Side-chain changes in a nanobody against a Streptosporangiales monooxygenase

The target is an antibiotic biosynthesis monooxygenase from Streptosporangiales.

Target sequence: MVVITRFTVSLGGEDAFVARAEAAVEAMARRPGFRGSRIGRAADDPQLWTVVTEWEGPGAYRRALSNFDVRVAAVPLLSEARNEPSAFEVVARRDAADEQAGAGGGAPGSGGSAV

Starting nanobody, numbered sequentially along the chain: EVQLVESGGGLVQPGGSLRLSCAASGFTLARYEMSWVRQAPGKGLEWIGRILIVIFIDYNPSLKSLVTISRDNSKNTLYLQMNSLRAEDTATYYCARTDYFDDDSGNFISGLDYWGQGTTVTVSS

This is the structural model for those sequences.
């Protein structure tokens, strides 16, 4: 599951927003089922920011939001998000596979000894 | 003091639609998970759905095609849109605030700490 929250950040308020977002993500990252996050800014709009989090499922996210530390550190920020659909079920996933394609090179010099 | 006031109930014909409102005071709706619940005459409580702090809405699967939950943060108001109403949808409808304490029971109603007085919907020809 991916949660994409969008924020309008006033000019001059960027450092404060990043500090709030990092604290929010730190609290969420300690919760069971957290898989990762990104904090981003729109390439063409300096006032549009995102906080993206990934979770094992919708249950993990909901339980994280009920945690006291997350309620203190993250919920005030998340409640300020733009009023848009934020939760997405992952129906397909692809990662860059080129490093995986070279995984045979990951075993230093011993890869030919298989019996 | 926390208050929830439901409105928009009334008499409606089968196949009709209604939008219910839940006006909140004493707290910011956007900071709490909120639910809609209904009770048909002589029956138990039935959980309709919930909306999280972000726009993430989770419905009772048996009602998902009939209802839509939304929120207007500028008015501190929760909405329940109901369509294609049937006589079985006759009930008192409540909005309620979710307690953030751990609730592993799977009982979506037991975790609700503040309730409105309800608004009555009657579906009748």
């Amino acid at each position: 599951m991916v949660v994409i929250t969008r924020f309008t950040v006033s000019l001059g308020g960027e450092d404060a927003f990043v500090a709030r977002a990092e604290a929010a993500v730190e609290a969420m990252a300690r919760r069971p089922g957290f898989r990762g996050s990104r904090i981003g800014r729109a390439a063409d709009d300096p006032q549009l920011w995102t906080v993206v989090t990934e979770w094992e499922g919708p249950g993990a996210y909901r339980r994280a939001l009920s945690n006291f530390d997350v309620r203190v550190a993250a919920v005030p920020l998340l409640s300020e998000a733009r009023n848009e659909p934020s939760a997405f079920e992952v129906v397909a996933r692809r990662d860059a596979a080129d490093e995986q394609a070279g995984a045979g090179g990951g075993a230093p010099g011993s890869g030919g000894s298989a019996v | 003091e926390v208050q929830l006031v439901e409105s928009g109930g009334g008499l409606v014909q089968p196949g009709g639609s209604l939008r219910l409102s839940c006006a909140a005071s004493g707290f910011t709706l956007a900071r709490y998970e909120m639910s809609w619940v209904r009770q048909a005459p002589g029956k138990g409580l039935e959980w309709i759905g919930r909306i999280l702090i972000v726009i993430f809405i989770d419905y009772n699967p048996s009602l998902k095609s009939l209802v839509t939950i939304s929120r207007d943060n500028s008015k501190n108001t929760l909405y329940l849109q109901m369509n294609s109403l049937r006589a079985e949808d006759t009930a008192t409808y409540y909005c309620a605030r979710t307690d953030y304490f751990d609730d592993d029971s799977g009982n979506f109603i037991s975790g609700l700490d503040y309730w409105g007085q309800g608004t009555t919907v009657t579906v009748s020809s």

All structures and outcomes here come from comparing computer predictions, and none is measured.

Following F56S, this binder is predicted to bind the target less tightly. In the binder's CDR2 loop, F56 rests against target M1, P58 and A87, whereas the serine variant has no reliable placement. A small polar group probably cannot cover this nonpolar patch. The starting design remains the parent sequence, on which the next change is made.

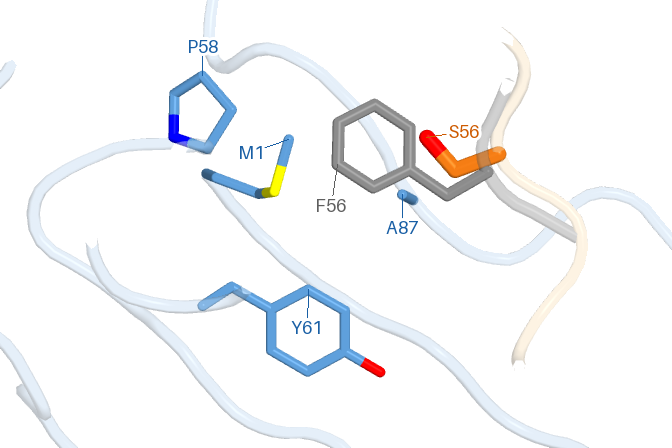
F56S beside target M1, P58, Y61 and A87, with the old side chain gray, the new one orange and target residues blue. Each close-up shows one of several predicted models, with close polar atoms joined by dashes; the text goes by what most predictions agree on, which may be fewer bonds.

The I55V and D102Y variant's predicted grip on the target is tighter than before. In CDR2, V55 keeps isoleucine's contacts with target N83, E84 and P85 and its backbone-to-backbone hydrogen bond with S86. CDR3 position 102 has no steady partner before or after, but binder I53 gains contact with target L65, and binder F108 with target S66. Neither change can be credited alone, and both enter the parent sequence.

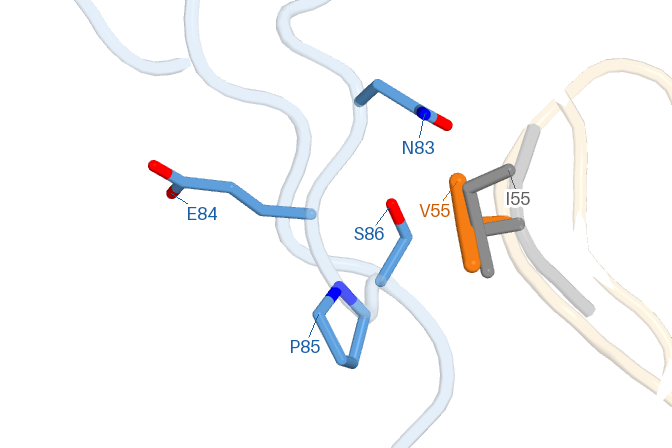
I55V beside target N83, E84, P85 and S86.

My guess from the modelling is that D113A strengthens binding. Neither aspartate nor alanine at this CDR3 position consistently touches the target, so the contacts do not explain the gain. The change is carried forward.

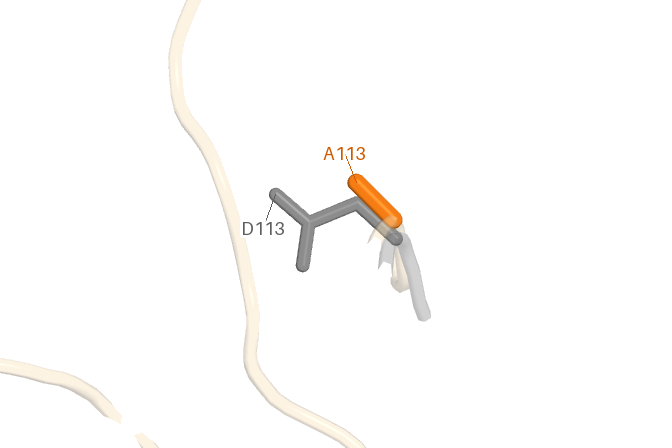
D113A, with no target residue close enough to be drawn.

Under A30I, the computed affinity moves sharply downward. A30, in CDR1, only grazes target S79, and with isoleucine the binder's position becomes uncertain. There may be too little room here for a branched side chain. The parent sequence keeps alanine.

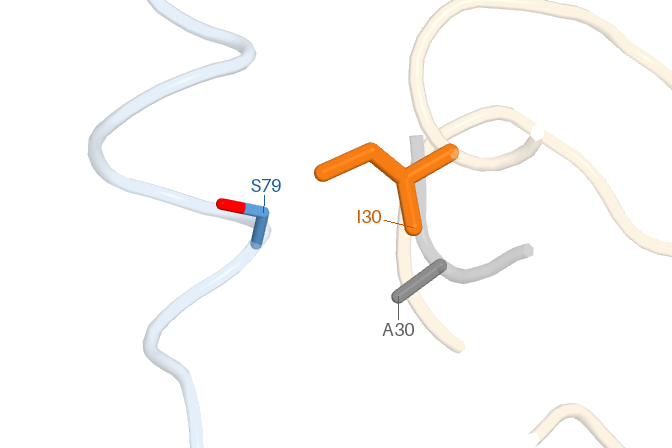
A30I beside target S79.

Following V54L, this binder is expected to bind far less tightly. V54, in CDR2, nestles among target T5, Y61, L78 and S86, while the leucine variant finds no convincing fit. Both residues are hydrophobic, which suggests that leucine's extra length is the difficulty.

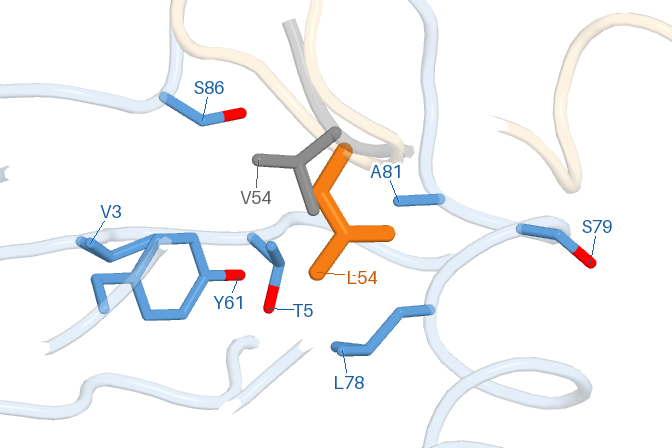
V54L laid onto the parent sequence's pose, with target V3, T5, Y61, L78, S79, A81 and S86.

The Y32L variant's modelled grip is much looser than before. Y32, in CDR1, merely brushes target R71, yet leucine leaves the complex poorly defined. So light a contact hardly explains the loss; perhaps the ring supports the binder's own loops.

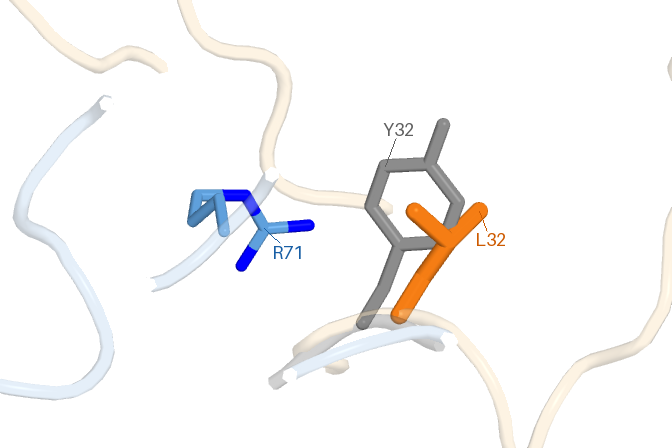
Y32L beside target R71.

The prediction is that F56Y leaves binding about unchanged. In the parent sequence, F56 now touches target Y61 as well as M1, P58 and A87, and tyrosine keeps all but Y61. Set beside the serine result, this suggests that the ring matters and an added hydroxyl is tolerated. Phenylalanine stays.

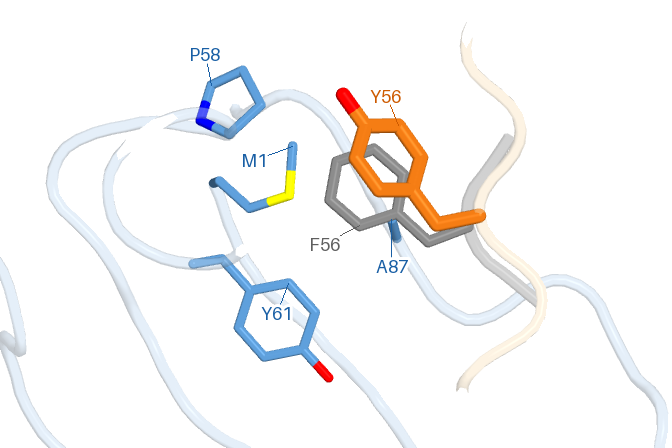
F56Y beside target M1, P58, Y61 and A87.

Under R50S, the predicted affinity falls steeply. R50, in CDR2, lies against target R62, putting like charges close together. Serine would remove that repulsion, yet the variant cannot be placed with confidence. The long arginine side chain may contribute more through packing than its charge costs.

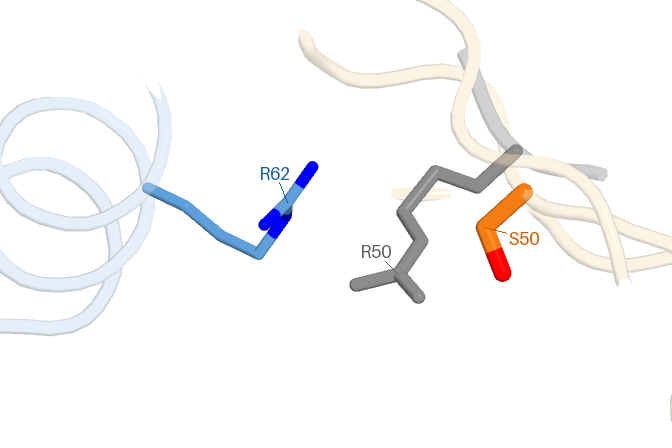
R50S beside target R62.

Following E33D and F56N, this binder is predicted to bind much less tightly. E33, in CDR1, forms a salt bridge with target R62, and F56 covers target M1, P58, Y61 and A87. With both changed, no dependable arrangement emerges. Aspartate has less reach and asparagine lacks the ring, so either or both could be responsible.

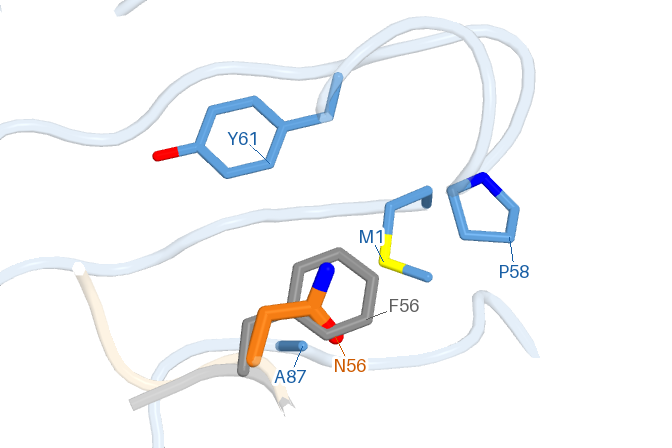
F56N laid onto the parent sequence's pose, with target M1, P58, Y61 and A87.

The L52V variant's computed grip is looser than before. L52, in CDR2, presses against target helix residues Y61, R62 and L65. Valine loses Y61 and only skims the others, probably because it is too short to reach across to the helix.

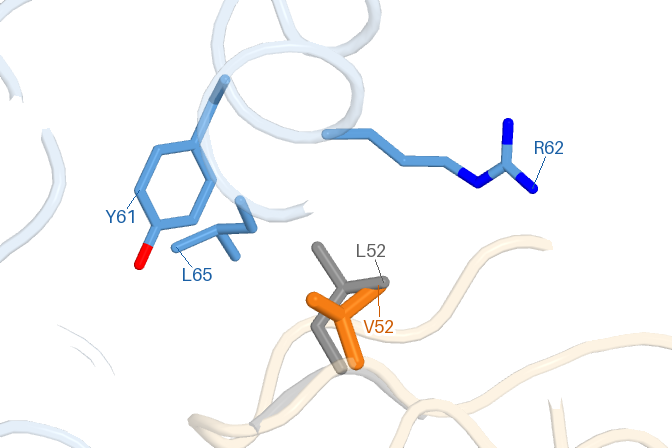
L52V beside target Y61, R62 and L65.

My expectation is that E33D with S110N greatly weakens binding. In the parent sequence, E33 pairs with target R62 and CDR3 residue S110 lightly touches target S66; the variant has no well-defined bound position. Shortening the acid may disturb the salt bridge, but an effect of S110N cannot be excluded.

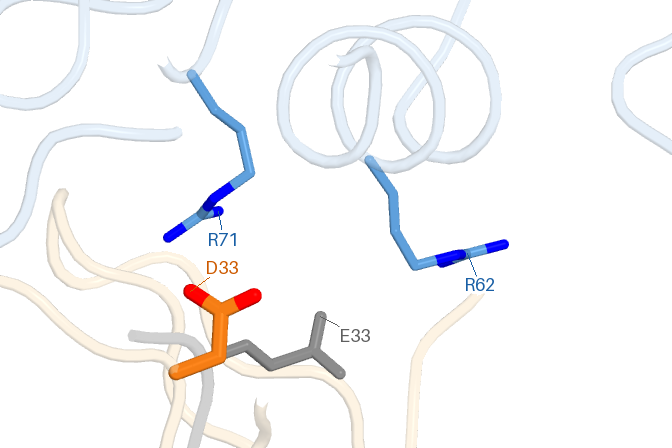
E33D beside target R62 and R71.

Under R31Q and E33D, the modelled affinity moves far downward. R31, in CDR1, makes a backbone hydrogen bond to target R71 and leans on P76. Neither these contacts nor the salt bridge from binder position 33 can be traced reliably in the variant. Every variant containing E33D fares badly, which casts suspicion on it, although it is never tested alone.

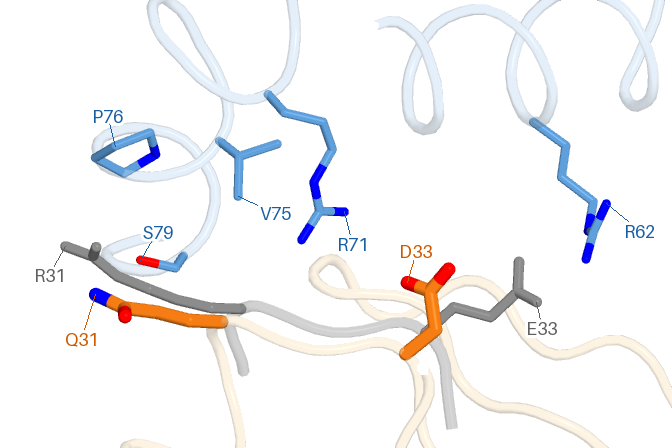
R31Q and E33D beside target R62, R71, V75, P76 and S79.

Following V54I, this binder is expected to hold the target far less tightly. Valine's seat among target T5, Y61, L78 and S86 gives way to an uncertain placement. Isoleucine keeps valine's branching and adds just one carbon, so the site appears to have very little spare room.

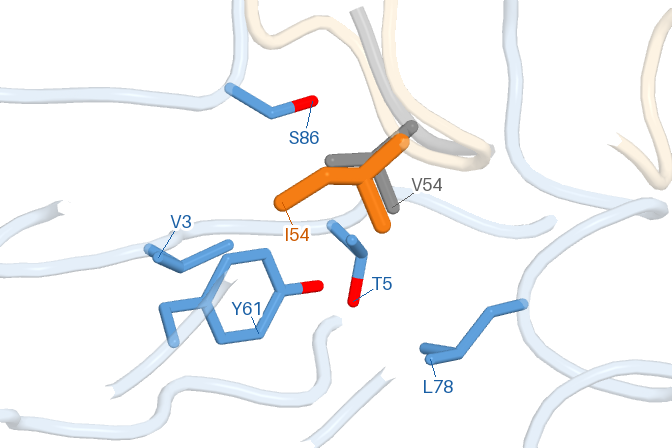
V54I laid onto the parent sequence's pose, with target V3, T5, Y61, L78 and S86.

The F108V variant's predicted grip is much tighter than before. F108, in CDR3, lies across target S66, N67 and F68. Valine touches only S66, while binder Y102 gains a hydrogen bond to the backbone of that same residue. Removing the bulky ring may let the loop settle more favorably, even though position 108 itself touches less. F108V joins the parent sequence.

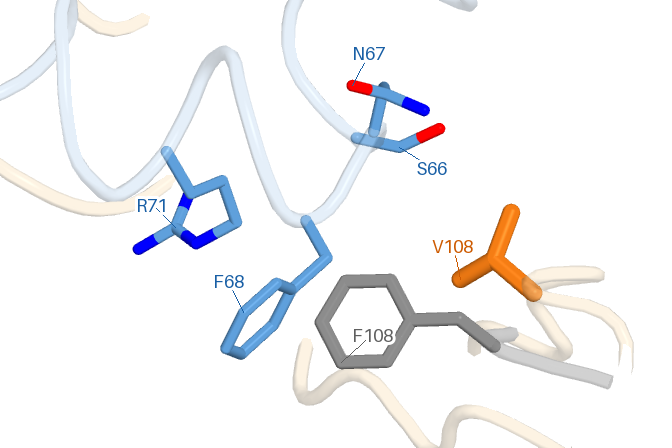
F108V beside target S66, N67, F68 and R71.

My reading of the prediction is that V54F weakens binding severely. Phenylalanine still meets target T5, L78 and S86 and makes a backbone hydrogen bond to S86, but it loses Y61. Binder L52 also loses target Y61, and binder V55 loses both target P85 and its backbone bond with S86. The ring seems to push its neighbors out of place, consistent with the other enlargements here.

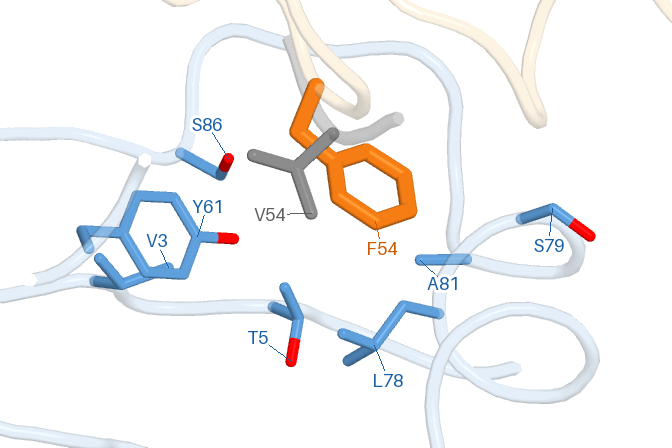
V54F beside target V3, T5, Y61, L78, S79, A81 and S86.

Under L52F, the computed affinity moves downward. The ring keeps leucine's contacts with target Y61 and R62 but gives up L65, and binder F56 parts from target Y61. Since valine also does worse, leucine's size and shape probably match this helix surface better than either. The change is not kept.

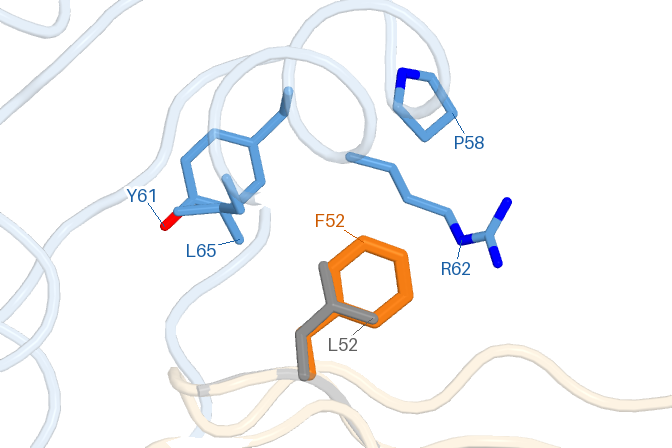
L52F beside target P58, Y61, R62 and L65.

The best design overall carries I55V, D102Y, F108V and D113A. It is predicted to bind far more tightly than the start, and its interface is modelled with confidence.

Final sequence: EVQLVESGGGLVQPGGSLRLSCAASGFTLARYEMSWVRQAPGKGLEWIGRILIVVFIDYNPSLKSLVTISRDNSKNTLYLQMNSLRAEDTATYYCARTDYFYDDSGNVISGLAYWGQGTTVTVSS

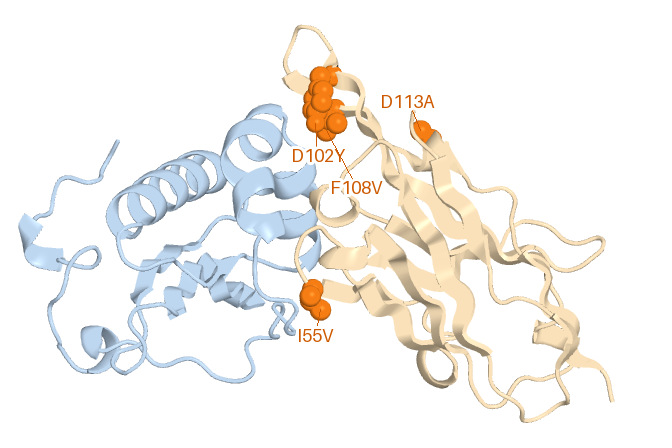
The whole final complex, with the target pale blue, the binder pale orange and side chains that differ from the start as orange spheres.

Against this target, the predictions favor an interface built around a closely fitted, hydrophobic CDR2. Leucine suits binder position 52, against target Y61, R62 and L65, while binder I53 covers target V75, L78 and S79. Position 54 favors valine over every larger residue tried. Binder V55 pairs its backbone with target S86, and position 56 favors an aromatic ring, phenylalanine or tyrosine, over target M1, P58 and A87.

Around that core, the predictions favor keeping the binder's long, charged E33 and R50 beside target R62, along with a small A30 and an aromatic Y32. Binder R31 reaches target R71, V75 and P76, although its contribution, like that of E33, is not isolated. In CDR3, they favor a compact valine at 108, with Y102 bonding to the backbone of target S66 and resting on target F68, and alanine over aspartate at 113.

The changes to avoid, on these predictions, are added bulk at binder positions 30 and 54, a smaller or larger residue at 52, loss of the ring at 32 or 56, serine at 50, and probably a shorter acid at 33.